Designing a minibinder against aspartate carbamoyltransferase

Target, an aspartate carbamoyltransferase from the FCB group (possibly one domain of it): MPDEHDHRAHHDADTSRTHRQAEVAARGAEVMPFDLDRTIHVFEETEDGGVQRVLVRDEEDREQVVLIRQHLREQAARFARGDFSAPAQIHGEAMPGLRELASGAARLEVRYEDIPGGALIRYVSSDTALVRALHRWFAAQRRDHGRHARGH

Starting binder, 92 residues: ERASGEKFDSKKLAKKFPKFTKKDWNKFYDFADGFFGAHISAGGLADGKAYIEENRKKLKNKDFAAIFIIMLGSNLPRKDFEALKALVEKLM

The two are predicted to dock like this:
Amino acid sequence: MPDEHDHRAHHDADTSRTHRQAEVAARGAEVMPFDLDRTIHVFEETEDGGVQRVLVRDEEDREQVVLIRQHLREQAARFARGDFSAPAQIHGEAMPGLRELASGAARLEVRYEDIPGGALIRYVSSDTALVRALHRWFAAQRRDHGRHARGH
Amino acid sequence: ERASGEKFDSKKLAKKFPKFTKKDWNKFYDFADGFFGAHISAGGLADGKAYIEENRKKLKNKDFAAIFIIMLGSNLPRKDFEALKALVEKLM
Repeated sequence: MPDEHDHRAHHDADTSRTHRQAEVAARGAEVMPFDLDRTIHVFEETEDGGVQRVLVRDEEDREQVVLIRQHLREQAARFARGDFSAPAQIHGEAMPGLRELASGAARLEVRYEDIPGGALIRYVSSDTALVRALHRWFAAQRRDHGRHARGH
Repeated sequence: ERASGEKFDSKKLAKKFPKFTKKDWNKFYDFADGFFGAHISAGGLADGKAYIEENRKKLKNKDFAAIFIIMLGSNLPRKDFEALKALVEKLM
């Protein structure tokens, strides 16, 4: 009985994180054409920006490679013009770093690249405040996606 | 905002198009990847149309063309979907 309060508080925090991740997955399924369970998101910070990859879990999953590339090409073009509405729809408008990225898009280089098994978006800026916003955004993405995301 | 509310699902489509072989699917994925590379936001519709016209011989396979129209509807807003569907149907 003595640890009932600690157990409940720990359980409530785990439940809240799991509920958040389930909500993000459900909204993600409405926006992203690829299957979250057949793919993995990788968010890697760099000194002057970061790299976002989406990769198939099965190297032979050509359908998902096509769908990943379709989506990330479109998203890179939208991000380059300050349109972060898809991440906002998935994660909410108050997502850390998101407003700064949208308003600072003219100072953010956004490049799309095909890679084996999927695609990447590379972000670069000389504006250190914008790079910090990107890093906050990446950290929030890894947290929100849970098992569908990692850092490397 | 996608013209169709349904995601692209090749497992379902393989059953609907049983004559579409594994080799046909591989050619389709090469074509689809090239199309989406050409079709991006500003100016993308014209480039997407040009890609379709450059590859028009592939659209003589009726199953290939039908599957591509389904993919367009699953991934594009209605305005782009309707324009590209009309082009595919003209070239079939």

The target site has two main parts. Ala29 to Phe34 run from a helix into a loop, while a helical face presents Val66, Leu67 and Gln70 among the charged Arg62, Glu63, Arg69, Arg73 and Glu74, with Asp114 on a nearby strand. All structures and binding effects here are computed, not measured. Each variant adds binder substitutions to the running best, initially the starting binder, and is compared with it.

1. Problem: Does Arg2→Tyr/Tyr29→His/Phe36→Leu damage the interface? Solution: Yes, predicted binding suffers greatly. In the running best, binder Arg2 hydrogen-bonds to the backbone of target Glu30 and Val31, while binder Tyr29 and Phe36 both rest against target Val66. The variant cannot be placed reliably. Shrinking two aromatic side chains may weaken the cover over Val66.

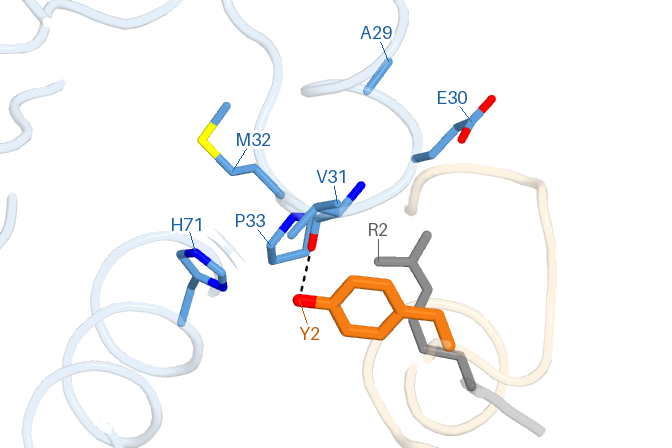
Arg2→Tyr near target Ala29 to Pro33 and His71, with the old side chain gray, the new one orange and target residues blue. These views use one predicted model apiece and draw its polar contacts as dashes; some don't hold up in repeat predictions, and the text doesn't count them.

2. Problem: What consequence does Arg2→Pro/Gly37→Ser have for binding? Solution: Predicted binding is about unchanged, and the running best stays. Proline cannot donate arginine's hydrogen bonds and holds no contact. However, binder Ser37 packs against target Arg73, which glycine only grazed, and the backbone of binder Ser41 gains a hydrogen bond to target Glu74. Either Arg2 matters little or these gains offset its loss.

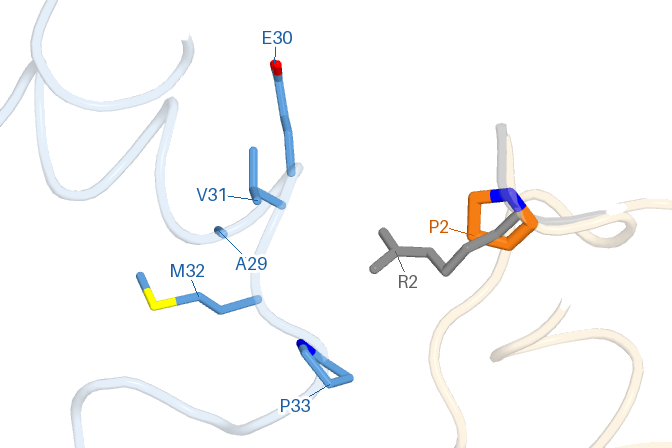
Arg2→Pro beside target Ala29 to Pro33.

3. Problem: Does Glu1→Gln/Arg2→Pro/His39→Tyr reduce binding? Solution: Yes, it is predicted to. Binder Glu1 loses its salt bridge to target Arg78, and position 2 again loses its hydrogen bonds. Binder position 39 makes no lasting contact with either side chain. The binder's N-terminus plausibly lets go, this time with nothing gained in return.

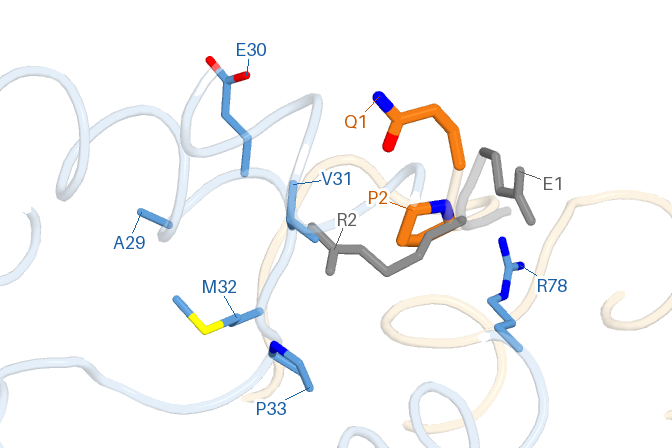
Arg2→Pro and Glu1→Gln with target Ala29 to Pro33 and Arg78.

4. Problem: Is the Glu1→Lys/Tyr29→His variant expected to keep, gain or lose binding? Solution: It is expected to lose a great deal. Lysine reverses the charge that paired with target Arg78, and that bridge disappears. Binder His29 still meets target Arg62, Glu63 and Val66, as tyrosine did, but binder Phe36 slips off Val66. The smaller, more polar ring may fill this spot less well, though the contacts hardly explain so large a drop.

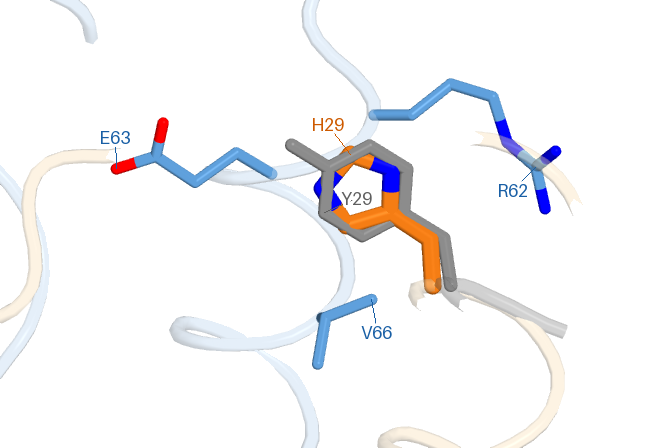
Tyr29→His against target Arg62, Glu63 and Val66.

5. Problem: Would Asp9→Asn/Asn75→Asp harm the interface? Solution: Yes, modelled binding falls steeply. Binder position 9 only brushes target Glu63, before and after. Binder Asn75 packs against target Gln70, whereas aspartate merely skims Pro33, Leu67 and Gln70. Binder Glu1 also loses target Arg78, and binder Phe36 loses target Val66. A charge is costly to strip of water, so it probably suits this largely nonpolar patch poorly.

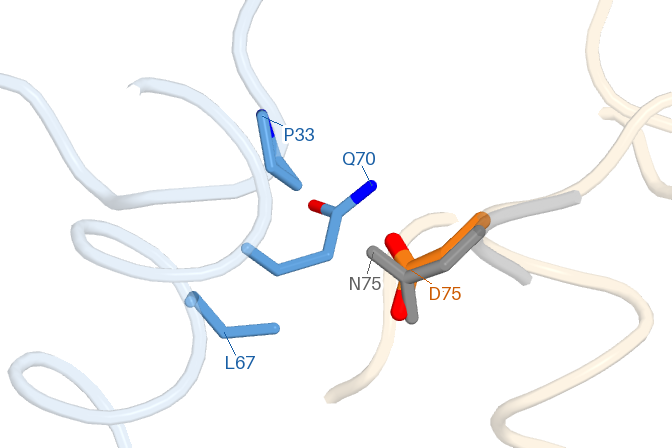
Asn75→Asp near target Pro33, Leu67 and Gln70.

6. Problem: What does Glu1→Asp/Arg2→Ala/Asn26→Asp do to binding? Solution: Predicted binding becomes weaker. Binder Asp26 forms a salt bridge with target Arg62, which asparagine scarcely reached. But the shorter Asp1 and Ala2 lose the links to target Arg78, Glu30 and Val31. The new bridge apparently cannot make up for them, perhaps because binder Asp30 already pairs with Arg62.

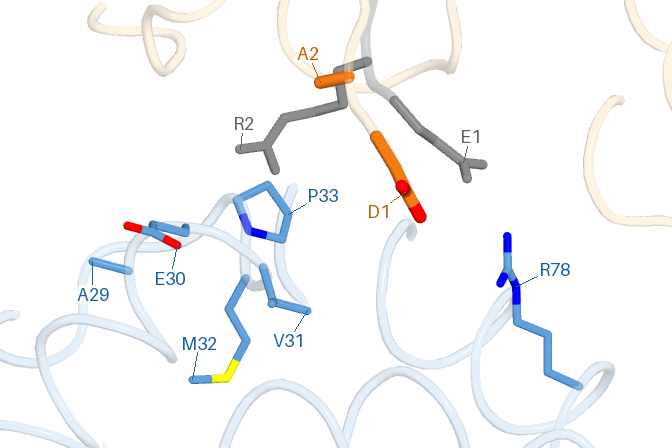
Arg2→Ala and Glu1→Asp with target Ala29 to Pro33 and Arg78.

7. Problem: Does Asp9→Ala/Asp33→Pro lower binding? Solution: Yes, sharply in the prediction, with no dependable bound arrangement. Binder Asp9 is marginal to the interface, but binder Asp33 forms salt bridges with target Arg69 and Arg73, despite the like charge of target Asp114 nearby. Proline removes that charge and tends to break helices, so it may also distort the binder's second helix, which supplies many of the contacts.

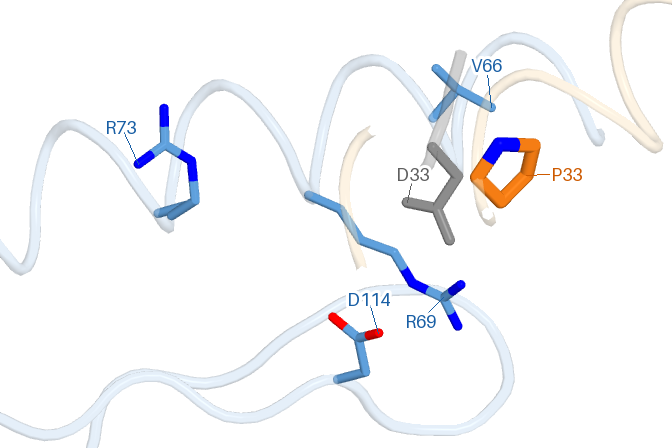
Asp33→Pro among target Val66, Arg69, Arg73 and Asp114.

8. Problem: Should Arg2→Ile/Ser10→Leu/Gly37→Gln keep, gain or lose binding? Solution: It is predicted to lose heavily, and its position on the target is uncertain. Binder Ser10 hydrogen-bonds to target Glu63 through both backbone and side chain, and leucine has no hydroxyl to offer. Glutamine may also crowd target Arg73. Since variant 2 tolerates losing Arg2, these two substitutions are the likelier causes.

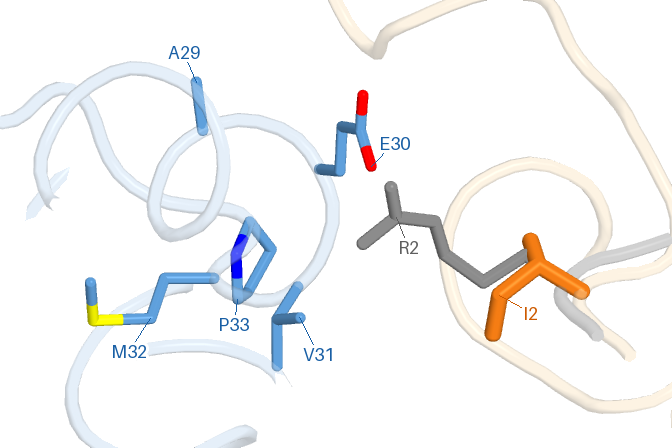
Arg2→Ile laid onto the running best's pose, beside target Ala29 to Pro33.

9. Problem: Does Gly48→Ala/Asn75→Leu damage the interface? Solution: No, it likely benefits binding, and this variant becomes the running best. Where binder Asn75 engaged only target Gln70, leucine packs against Pro33, Leu67 and Gln70, although binder Phe36 loses target Val66. A nonpolar side chain plausibly fits the patch where the target's loop meets its helix. Binder position 48 stays out of contact, but alanine could help by steadying the binder's third helix.

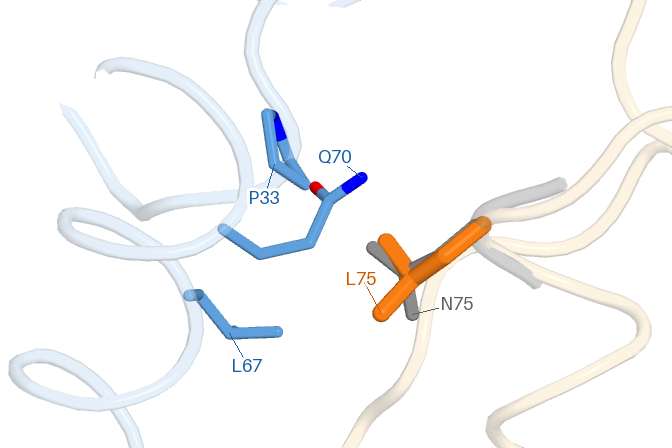
Asn75→Leu with target Pro33, Leu67 and Gln70.

10. Problem: What consequence does Glu1→Gln/Gly37→Ser/Ile40→Tyr have for binding? Solution: Predicted binding becomes stronger, and these substitutions join Ala48 and Leu75 in the new running best. Binder Ile40 rested only on target Arg73. Tyrosine spreads across Gln70, Arg73 and Glu74 and hydrogen-bonds to Gln70, so its broad ring and polar tip are the likeliest source of the gain. Binder Phe36 and Met71 pick up target Val66, while binder Asp33 loses a backbone hydrogen bond to target Arg73. Binder Glu1 was already out of contact, and Ser37 only grazes the target.

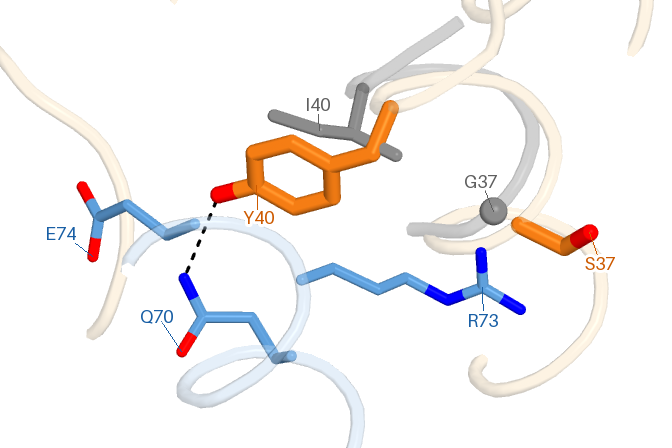
Ile40→Tyr and Gly37→Ser with target Gln70, Arg73 and Glu74.

11. Problem: Does Asp33→Val/Leu75→Ala reduce binding? Solution: Yes, the computed loss is large. Binder Val33 gives up the salt bridge to target Arg69 and only skims it and Val66. Binder Ala75 keeps target Gln70 but is too short for Pro33 and Leu67. Either loss could be responsible, and new packing of binder Ser10 against target Glu63 does not compensate.

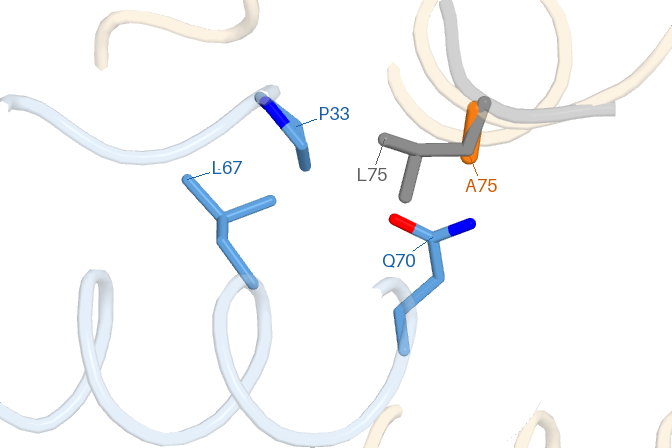
Leu75→Ala facing target Pro33, Leu67 and Gln70.

12. Problem: Is Asp30→Glu/Asp33→Val/Phe36→Asn expected to keep, gain or lose binding? Solution: A severe loss is expected, and no convincing complex emerges. Binder Glu30 retains the charge that paired with target Arg62, with a longer reach. Valine, however, cannot pair with target Arg69, and the small, polar asparagine replaces a ring that covered target Val66 and Gln70. Two neighbouring supports on one binder helix probably go together.

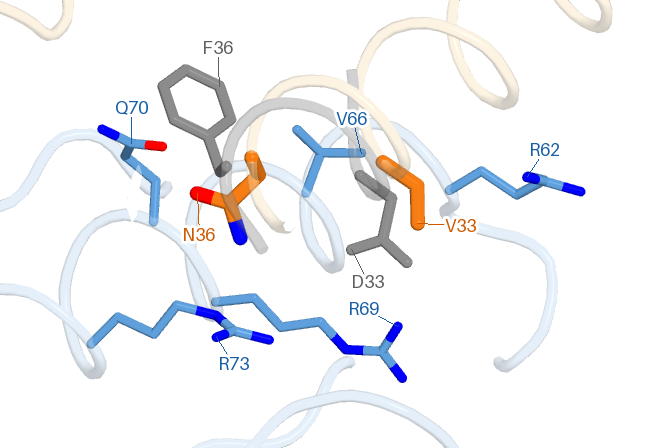
Phe36→Asn and Asp33→Val with target Arg62, Val66, Arg69, Gln70 and Arg73.

13. Problem: Would Lys7→Tyr/Tyr40→Phe/Leu75→Lys harm the interface? Solution: Yes, predicted binding suffers badly, leaving the binder's placement in doubt. Binder Lys7 donates hydrogen bonds to the backbone of target Ala29 and Met32, which tyrosine is unlikely to reproduce. Phe40 lacks the hydroxyl available to target Gln70, and Lys75 brings a charge to the patch around target Pro33 and Leu67. Their separate effects cannot be told apart.

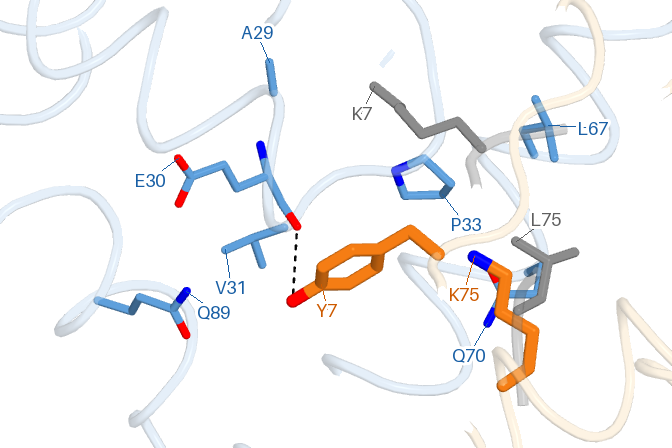
Leu75→Lys and Lys7→Tyr with target Ala29, Glu30, Val31, Pro33, Leu67 and Gln70.

14. Problem: How does Ser10→Phe/Phe36→Leu/Leu75→Phe affect binding? Solution: Modelled binding becomes much weaker. Binder Phe10 packs against target Glu63 and Leu67 but forfeits serine's hydrogen bonds. Binder Leu36 trades target Val66 for Arg69, and binder Phe75 trades target Pro33 for Val66. Among other shifts, binder Arg2 leaves target Val31 for Glu74, and binder Phe8 loses target Glu63. The interface rearranges, suggesting that added nonpolar bulk cannot replace a close fit.

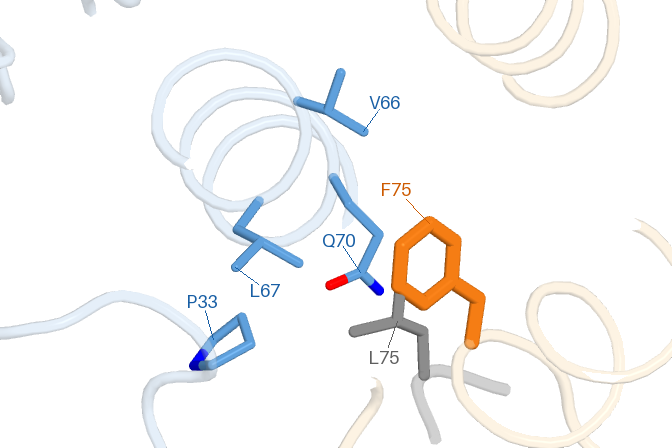
Leu75→Phe among target Pro33, Val66, Leu67 and Gln70.

15. Problem: Does Lys7→Arg/Asp9→Glu reduce binding? Solution: No, predicted binding roughly holds, and the running best stays. Binder Arg7 keeps the hydrogen bonds to the backbone of target Ala29 and Met32 and adds Pro33 and Phe34. Binder Glu9 only brushes target Glu63, where aspartate placed a like charge close by. Packing of binder position 7 on target Pro33 and of binder Met71 on target Val66 is lost, perhaps cancelling these gains.

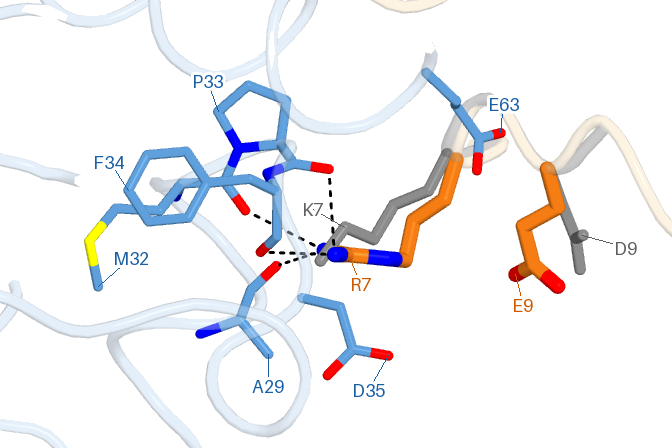
Lys7→Arg and Asp9→Glu with target Ala29, Met32, Pro33, Phe34 and Glu63.

The best design overall is variant 10, carrying Glu1→Gln/Gly37→Ser/Ile40→Tyr/Gly48→Ala/Asn75→Leu. Its interface is modelled with confidence, and its predicted binding is far better than the starting binder's.

Final binder: QRASGEKFDSKKLAKKFPKFTKKDWNKFYDFADGFFSAHYSAGGLADAKAYIEENRKKLKNKDFAAIFIIMLGSLLPRKDFEALKALVEKLM

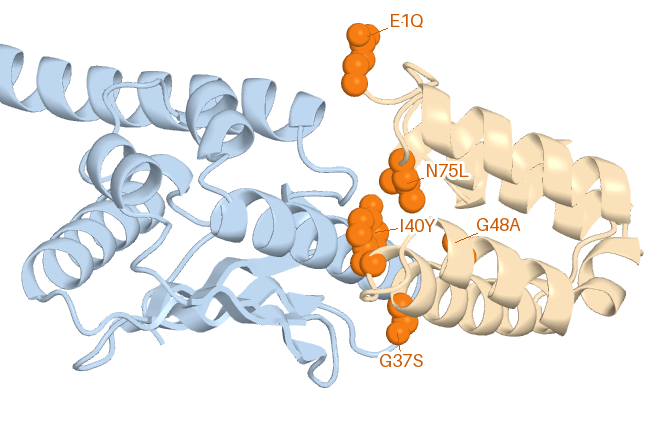
The final complex, with the target pale blue, the binder pale orange and side chains that differ from the start as orange spheres.

What does this target want from a binder? Every variant combines substitutions, so each preference is an inference. The predictions favor a medium-sized nonpolar leucine at binder position 75, against target Pro33, Leu67 and Gln70, and tyrosine at 40, across target Gln70, Arg73 and Glu74. They favor keeping the binder's aromatic Tyr29 and Phe36 over target Val66, and its acidic Asp30 and Asp33 opposite target Arg62 and Arg69. Binder position 7 suits lysine or arginine, donating hydrogen bonds to the target backbone at Ala29 and Met32, and position 10 suits a small hydroxyl side chain beside target Glu63.

The predictions disfavor variants with a charge, alanine or phenylalanine at binder position 75, smaller side chains at 29 or 36, proline or valine at 33, or nonpolar bulk at 10.